Editing a minibinder against a Bacillales phosphohydrolase

The target was a phosphohydrolase from Bacillales: MKKWDGSAAVVIKEGRLLMVRAKGSSAWSIPSGGIEDNETAKAACCREVWEETGYRVKVESSLFVKKAVKENYDVTTYYFMCTYIGGTIRYHDPDGLIEEVDWKSKEQLHTIELLYPEDAEMLQELLSNEASLY

The starting minibinder was: MTKEELVRRLADDPEIREVMLEAFEFVASLHPADPDDEVFDKFEQFIEELAVARERKFAAEGLSPEESLAKLNRASMRFAVEIMRYLKSNQ

Structure prediction before any mutation:
Amino acid sequence: MKKWDGSAAVVIKEGRLLMVRAKGSSAWSIPSGGIEDNETAKAACCREVWEETGYRVKVESSLFVKKAVKENYDVTTYYFMCTYIGGTIRYHDPDGLIEEVDWKSKEQLHTIELLYPEDAEMLQELLSNEASLY
Amino acid sequence: MTKEELVRRLADDPEIREVMLEAFEFVASLHPADPDDEVFDKFEQFIEELAVARERKFAAEGLSPEESLAKLNRASMRFAVEIMRYLKSNQ
């Protein structure tokens, strides 16, 4: 069984979640991608956000680790809570895989197609937490 | 809300409840001054060890590998949400 390790970024700003949609797909996901050689999961998380969106983020905390088996791969994905710290939308994706970047409201999250539907409840709850004022 | 009350609300399944209590106690044991990378490595190792221990138990209950992973992922996601909510309410 081959191994694939990746990172995924939960970035919430002003009650909206940073999401991307790949070319040829109607489904949305949070920024994510594979961890490269000699790269930490945390560093990969920030790099994937930058490559896919042009935004820079700071990792605030680990959230959880998702495990799956796909096509002879043991897939491990590290999820992080991140804070937006700068940048403007532009694509640095060498493969040109991302077609659209958007900040989705909680209401929109209920209506869009998700690439990983099992993440929906967690993302909706995290958006609700961020929408609360202290 | 106490962490015991929180866990009771989240889990109909006693095994999921036990996993969440263990993870909650682990997170509560972390020192705020610990380096982020060190804390993450410890947490990752803890979660991996817990998943391995639970995999045998779920298989004995007749769950497929896919069902076991989905169950563990759902518990982990719910735990992450509630830990974030708990930490926020204590600031």
């Amino acid at each position: 069984m081959k191994k694939w390790d990746g990172s995924a970024a939960v970035v919430i700003k002003e009650g909206r979640l940073l999401m991307v949609r790949a070319k040829g797909s109607s489904a949305w996901s949070i920024p994510s991608g594979g961890i490269e050689d000699n790269e930490t999961a945390k560093a990969a998380c920030c790099r994937e956000v930058w490559e896919e969106t042009g935004y820079r983020v700071k990792v605030e905390s680990s959230l959880f680790v998702k495990k799956a088996v796909k096509e002879n791969y043991d897939v491990t994905t590290y999820y992080f809570m991140c804070t937006y710290i700068g940048g403007t939308i532009r694509y640095h994706d060498p493969d040109g895989l991302i077609e659209e970047v958007d900040w989705k409201s909680k209401e929109q999250l209920h209506t869009i197609e998700l690439l990983y539907p099992e993440d929906a409840e967690m993302l909706q709850e995290l958006l609700s937490n961020e929408a609360s004022l202290y | 809300m106490t962490k015991e009350e929180l866990v009771r609300r989240l889990a109909d399944d006693p095994e999921i409840r036990e996993v969440m209590l263990e993870a909650f106690e682990f997170v509560a044991s972390l020192h705020p001054a610990d380096p982020d990378d060190e804390v993450f490595d410890k947490f990752e190792q803890f979660i991996e060890e817990l998943a391995v221990a639970r995999e045998r138990k779920f298989a004995a209950e007749g769950l497929s590998p896919e069902e076991s992973l989905a169950k563990l992922n759902r518990a982990s996601m719910r735990f992450a949400v509630e830990i974030m909510r708990y930490l926020k309410s204590n600031q």

All structures and binding outcomes here were predicted by computer, and none was measured in an experiment.

The first step modeled D36G, in a binder loop, and it appeared to enhance binding. The aspartate had formed a salt bridge with the target's K42, whereas glycine made no lasting contact, and the binder shifted position. The contacts do not explain the gain, though a more flexible loop may have helped. The edit was kept.

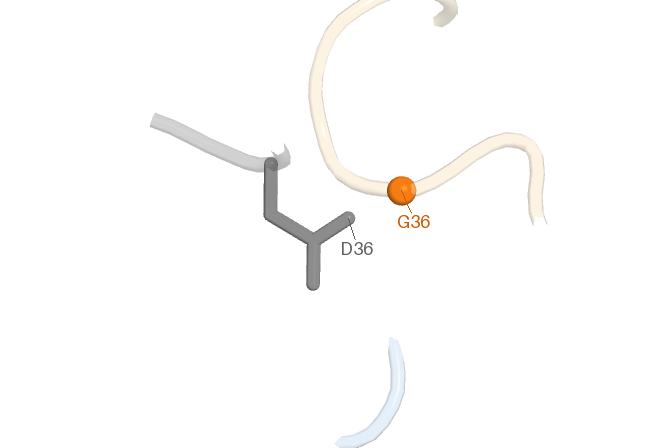
D36G, with the old binder laid onto the new pose, the old side chain gray and the new residue orange; target residues, blue in other close-ups, are too distant to draw. Only one of the repeated predictions is pictured each time, with dashes for its possible hydrogen bonds; the discussion ignores those that don't recur across predictions.

Next, S76V and M84R in helix 4 gave a weaker predicted binder than the best design so far. M84 had nestled against the target's L63, M81 and L126, while arginine hydrogen-bonded to target S61 in a shifted pose. S76 had rested on target F64, which valine only grazed. Losing methionine from a greasy patch is a plausible cause, though the edits were not separated.

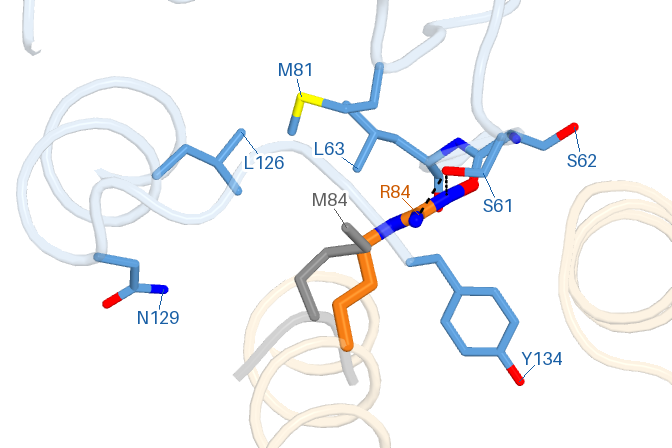
M84R, with target residues including S61, L63, M81 and L126.

Predicted affinity following D37Q in helix 3 and N73E in helix 4 turned out far lower. D37 had only brushed the target's K42 and S62, but N73 had leaned on target K66 and hydrogen-bonded to the backbone of K67. The variant could not be placed reliably, so blaming the loss of that bond is an inference.

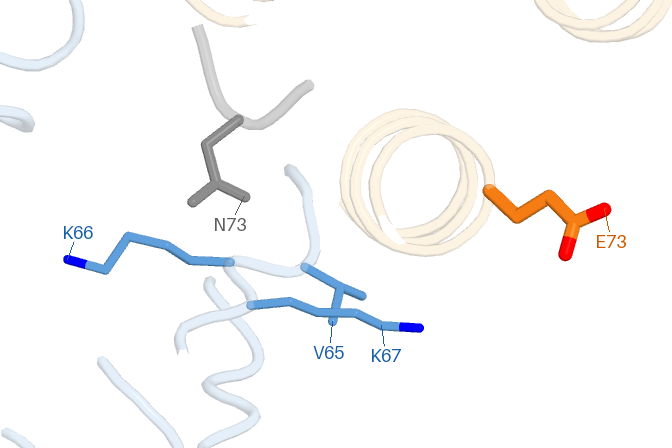
N73E laid onto the earlier pose, with target V65, K66 and K67.

E44D in helix 3, paired with N73Y, probably impaired binding severely. E44 had touched the target's V65, and again no dependable pose emerged. The shorter acid may have fallen out of reach, or tyrosine may have been too bulky for asparagine's place beside the target backbone.

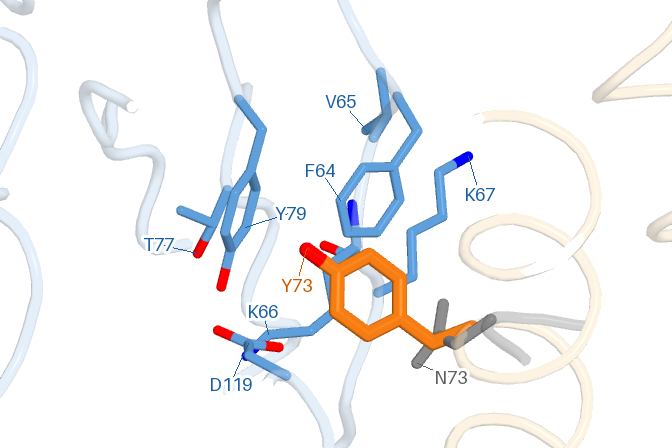
N73Y laid onto the earlier pose, with target residues including K66, K67 and Y79.

Computed affinity after F40T in helix 3 and S76Y was sharply reduced. F40 had lain along the target strand from S62 to V65, and S76 against F64 in that strand. The variant's placement was uncertain, but the pair removed a broad hydrophobic side chain and may have crowded a spot where serine had fitted.

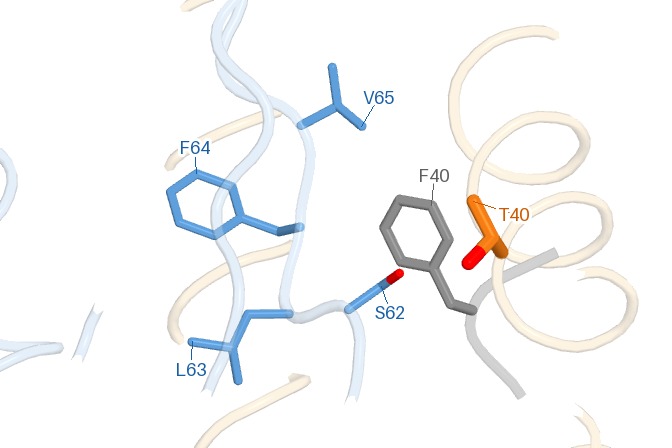
F40T laid onto the earlier pose, with target S62, L63, F64 and V65.

Modeled binding by the variant with E44D and M77V trailed the best design so far by a wide margin. M77, in helix 4, had reached the target's F64, E118 and M122, a span that short, branched valine is unlikely to cover. No trustworthy pose was available to check this, and E44D may share the blame.

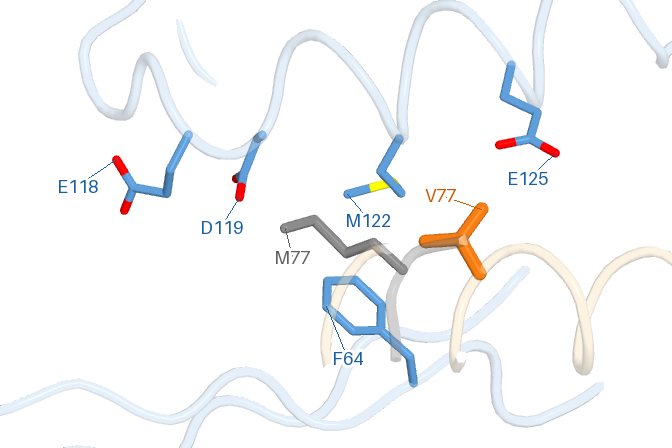
M77V, with target residues including F64, E118 and M122.

The next step modeled F40I and I47Q, both in helix 3, and they appeared to strengthen binding. The binder shifted, with I40 now against the target's V59, E60 and S61. I47 had made no consistent contact, but Q47 met target F64 and hydrogen-bonded to the backbone of L63, as an amide beside an exposed strand can. The binder's R78 also gained a salt bridge to target E125. Both edits were kept.

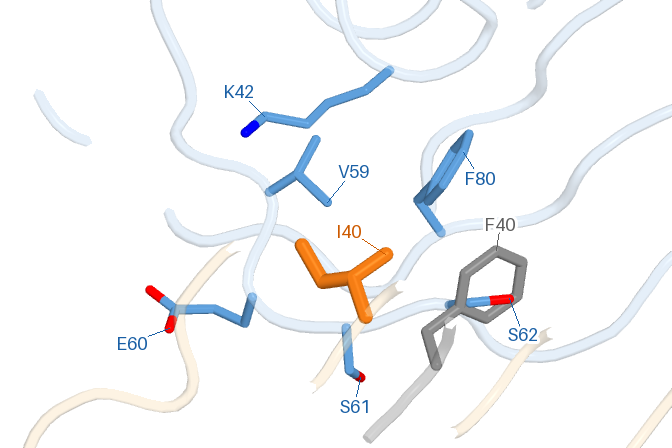
F40I, with the old binder laid onto the new pose and target residues including V59, E60 and S61.

With Q47E and, in helix 4, L69A, the binder was predicted to be weaker. Glutamate stayed on the target's F64 but lost the backbone hydrogen bond, perhaps because it lacks glutamine's donor group. L69 had covered target K67 and A68, whereas alanine scarcely reached K67. Either loss could have mattered.

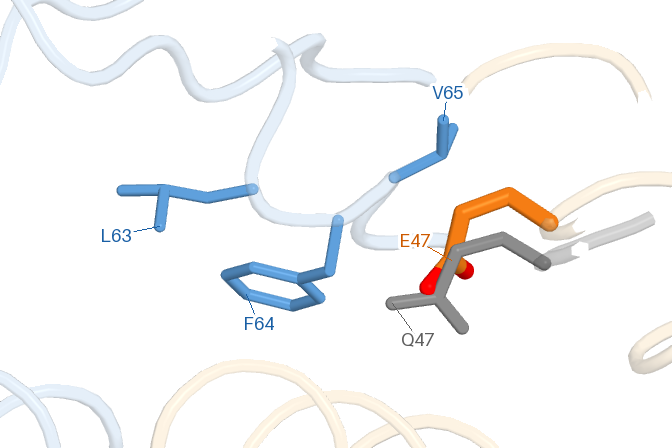
Q47E, with target L63, F64 and V65.

Predicted affinity following G36T in the loop and A51D in helix 3 came out higher. Threonine, like glycine, had no regular partner. D51, however, formed a salt bridge with the target's K67 where alanine had been idle. The binder's E48 joined it on that lysine, and Q47 moved its hydrogen bond to the backbone of target V65. Charge pairing seems the likelier explanation, but the edits were tested and carried forward together.

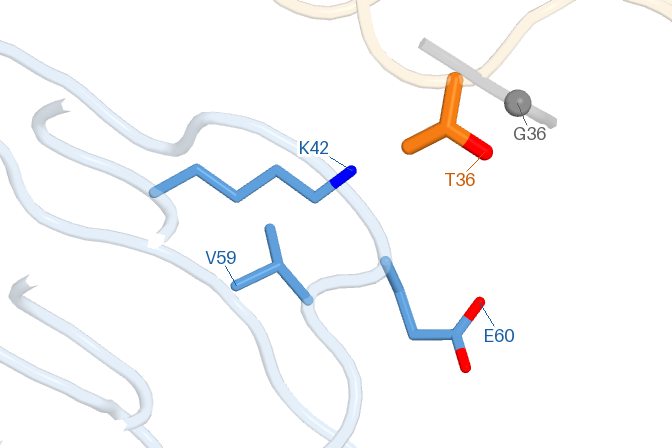
G36T, with target K42, V59 and E60.

N73D and R78D, both in helix 4, probably weakened binding greatly. D73 lost the hydrogen bond to the target's K67 backbone, despite being about the size of asparagine. R78 had formed salt bridges with target E121 and E125, and aspartate kept neither. An acid would be expected to repel those glutamates, so both edits may have hurt.

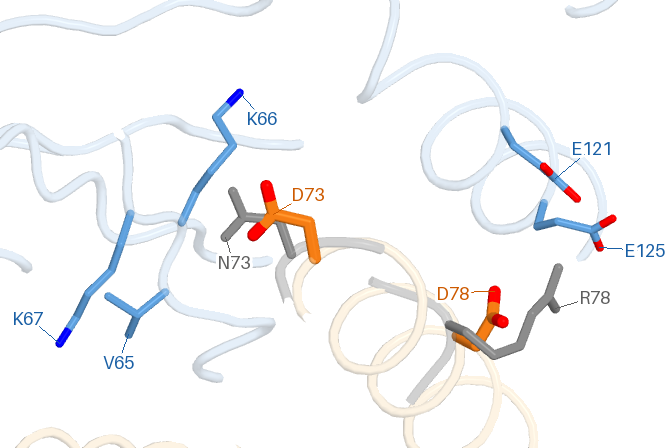
N73D and R78D, with target V65, K66, K67, E121 and E125.

After I40T and L69Q, computed affinity was reduced. T40 kept isoleucine's contacts with the target's S61 and F80 and added K42 and S62, while Q69 held target K67 but lost A68. The binder's Q47 backbone bond and E48 salt bridge also disappeared. These polar replacements may have seated the helices less well.

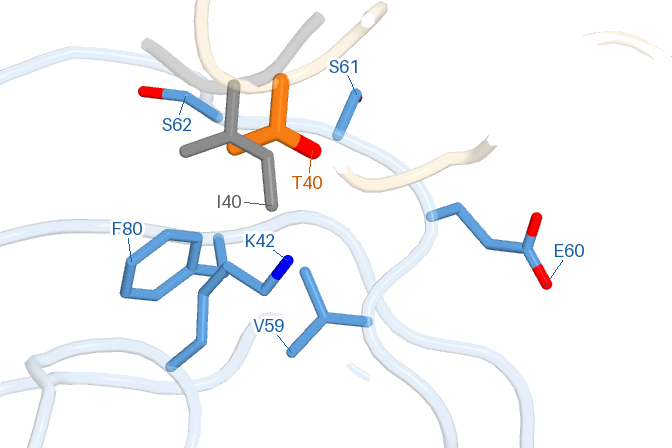
I40T, with target residues including K42, S61, S62 and F80.

Modeled binding with M77H and V81Y, in helix 4, fell far behind the best design so far. Histidine retained the target's F64 and M122 but lost E118. V81 had sat among target M122, E125 and L126, whereas tyrosine kept only E125 of these and hydrogen-bonded to N129. The binder's Q47 also let go of the target strand. The new polar bond was apparently a poor trade for hydrophobic fit.

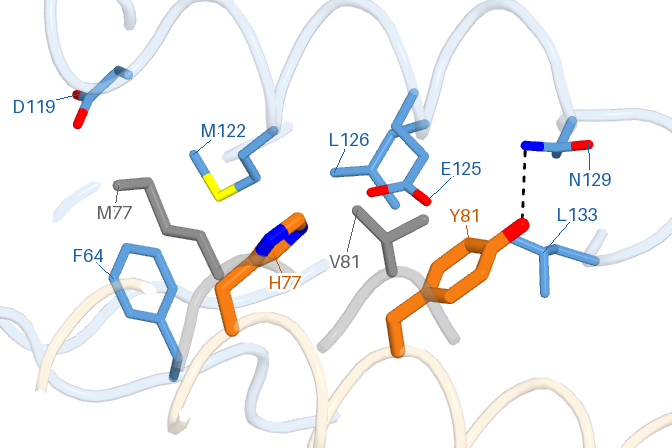
V81Y and M77H, with target residues including F64, M122, E125, L126 and N129.

T36D and Q47I were modeled next and appeared to leave binding about the same. The previously unengaged loop position gained a salt bridge to the target's K58. Isoleucine lay against target S62 and F64, but its side chain could not hydrogen-bond to the V65 backbone. Gains and losses may have balanced, and neither edit was kept.

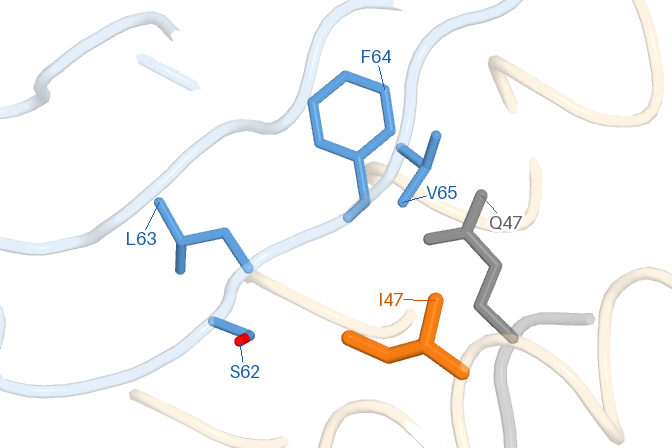
Q47I, with target S62, L63, F64 and V65.

The binder with E44W and E48D, in helix 3, was predicted to be comparable to the best design so far. E44 had rested on the target's Y78, and tryptophan spread over S62, F64, V65 and F80 as well. The shorter D48 lost the salt bridge to target K67, possibly offsetting that wider coverage. This pair was also left behind.

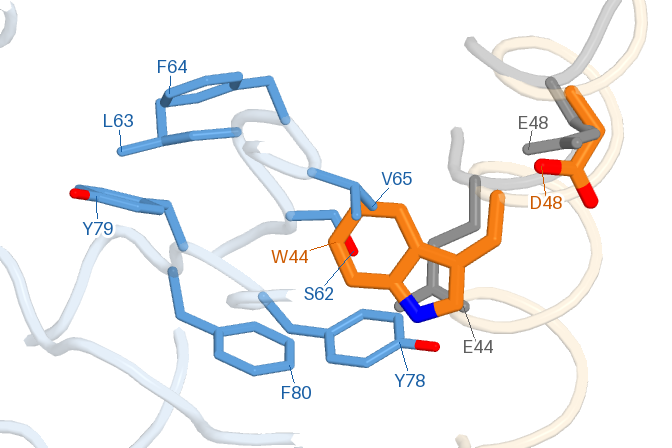
E44W and E48D, with target residues including F64, V65, Y78 and F80.

Predicted affinity following L30N in helix 2 and D34E in the loop turned out higher. Neither residue at position 30 steadily touched the target. D34 had not either, but the longer E34 reached the target's K42 for a salt bridge, which the binder's D37 gave up, and lay against target K58. Nearby, the binder's H31 met target E60, and its P35 engaged target K42 and V59. Better loop placement may explain the gain, and both edits were kept.

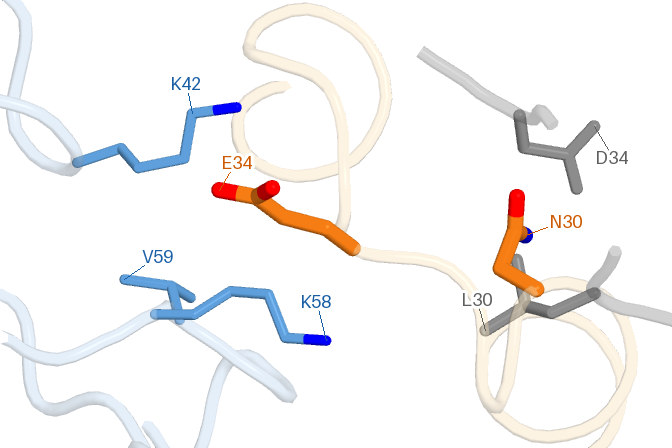
D34E and L30N, with the old binder laid onto the new pose and target K42, K58 and V59.

A33H in the loop and R85E in helix 4 probably impaired binding. E85 preserved arginine's hydrogen bond to the target's N129, but put a negative charge beside target E125 in place of a salt bridge. Position 33 swapped a glancing contact with target E60 for one with Y134, and the binder's E34 lost its bridge to target K42. Both charge repulsion and a disturbed loop are plausible causes.

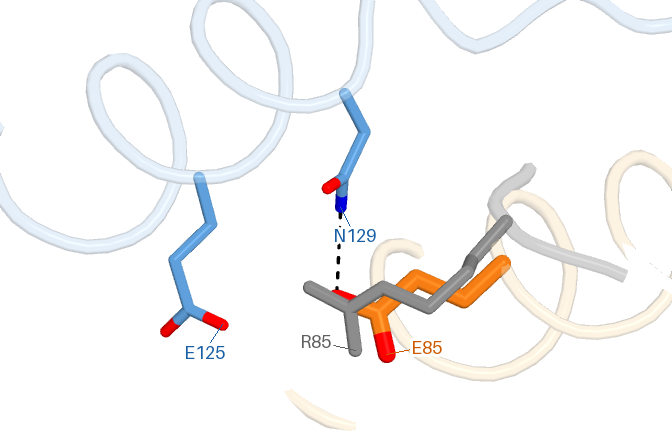
R85E, with target E125 and N129.

The best design overall carried L30N, D34E, D36T (by way of glycine), F40I, I47Q and A51D. It had a confidently modeled interface and was predicted to bind far better than the start. Its sequence was: MTKEELVRRLADDPEIREVMLEAFEFVASNHPAEPTDEVIDKFEQFQEELDVARERKFAAEGLSPEESLAKLNRASMRFAVEIMRYLKSNQ

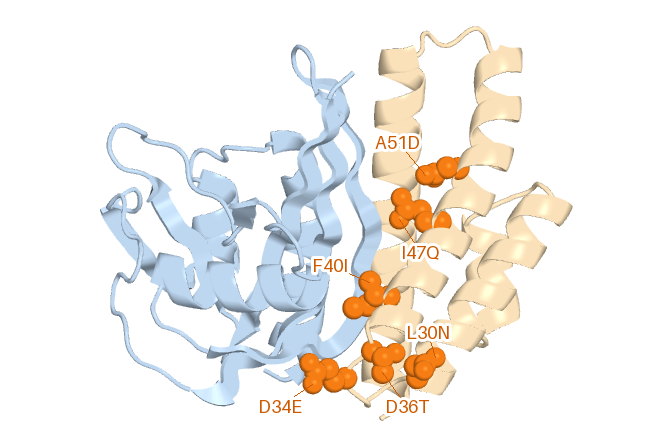
The whole final complex, with the target pale blue, the binder pale orange and side chains that differ from the start as orange spheres.

Against this target, the predictions favored a hydrophobic face on binder helix 4, with M77, V81 and M84 covering the target's L63, F64, M122 and L126. Beside it, they favored positive R78 and R85 opposite the target's acidic patch around E125. Along the target strand from S62 to A68, the preferred binder residues were hydrophobic L69, small S76, the amide N73 for backbone hydrogen bonding, and acidic E48 and D51 facing target K67. The binder's Q47 also bonded to that backbone, while its E34 and I40 met target K42. Binder positions 36, 44, 47 and 48 tolerated some paired changes.

Most lessons came from paired edits, so single positions remain uncertain. Within that limit, the predictions argued against replacing the binder's N73, enlarging S76, trading away the hydrophobic side chains at 40, 69, 77, 81 and 84 for polar or much shorter ones, and putting acids at 78 or 85.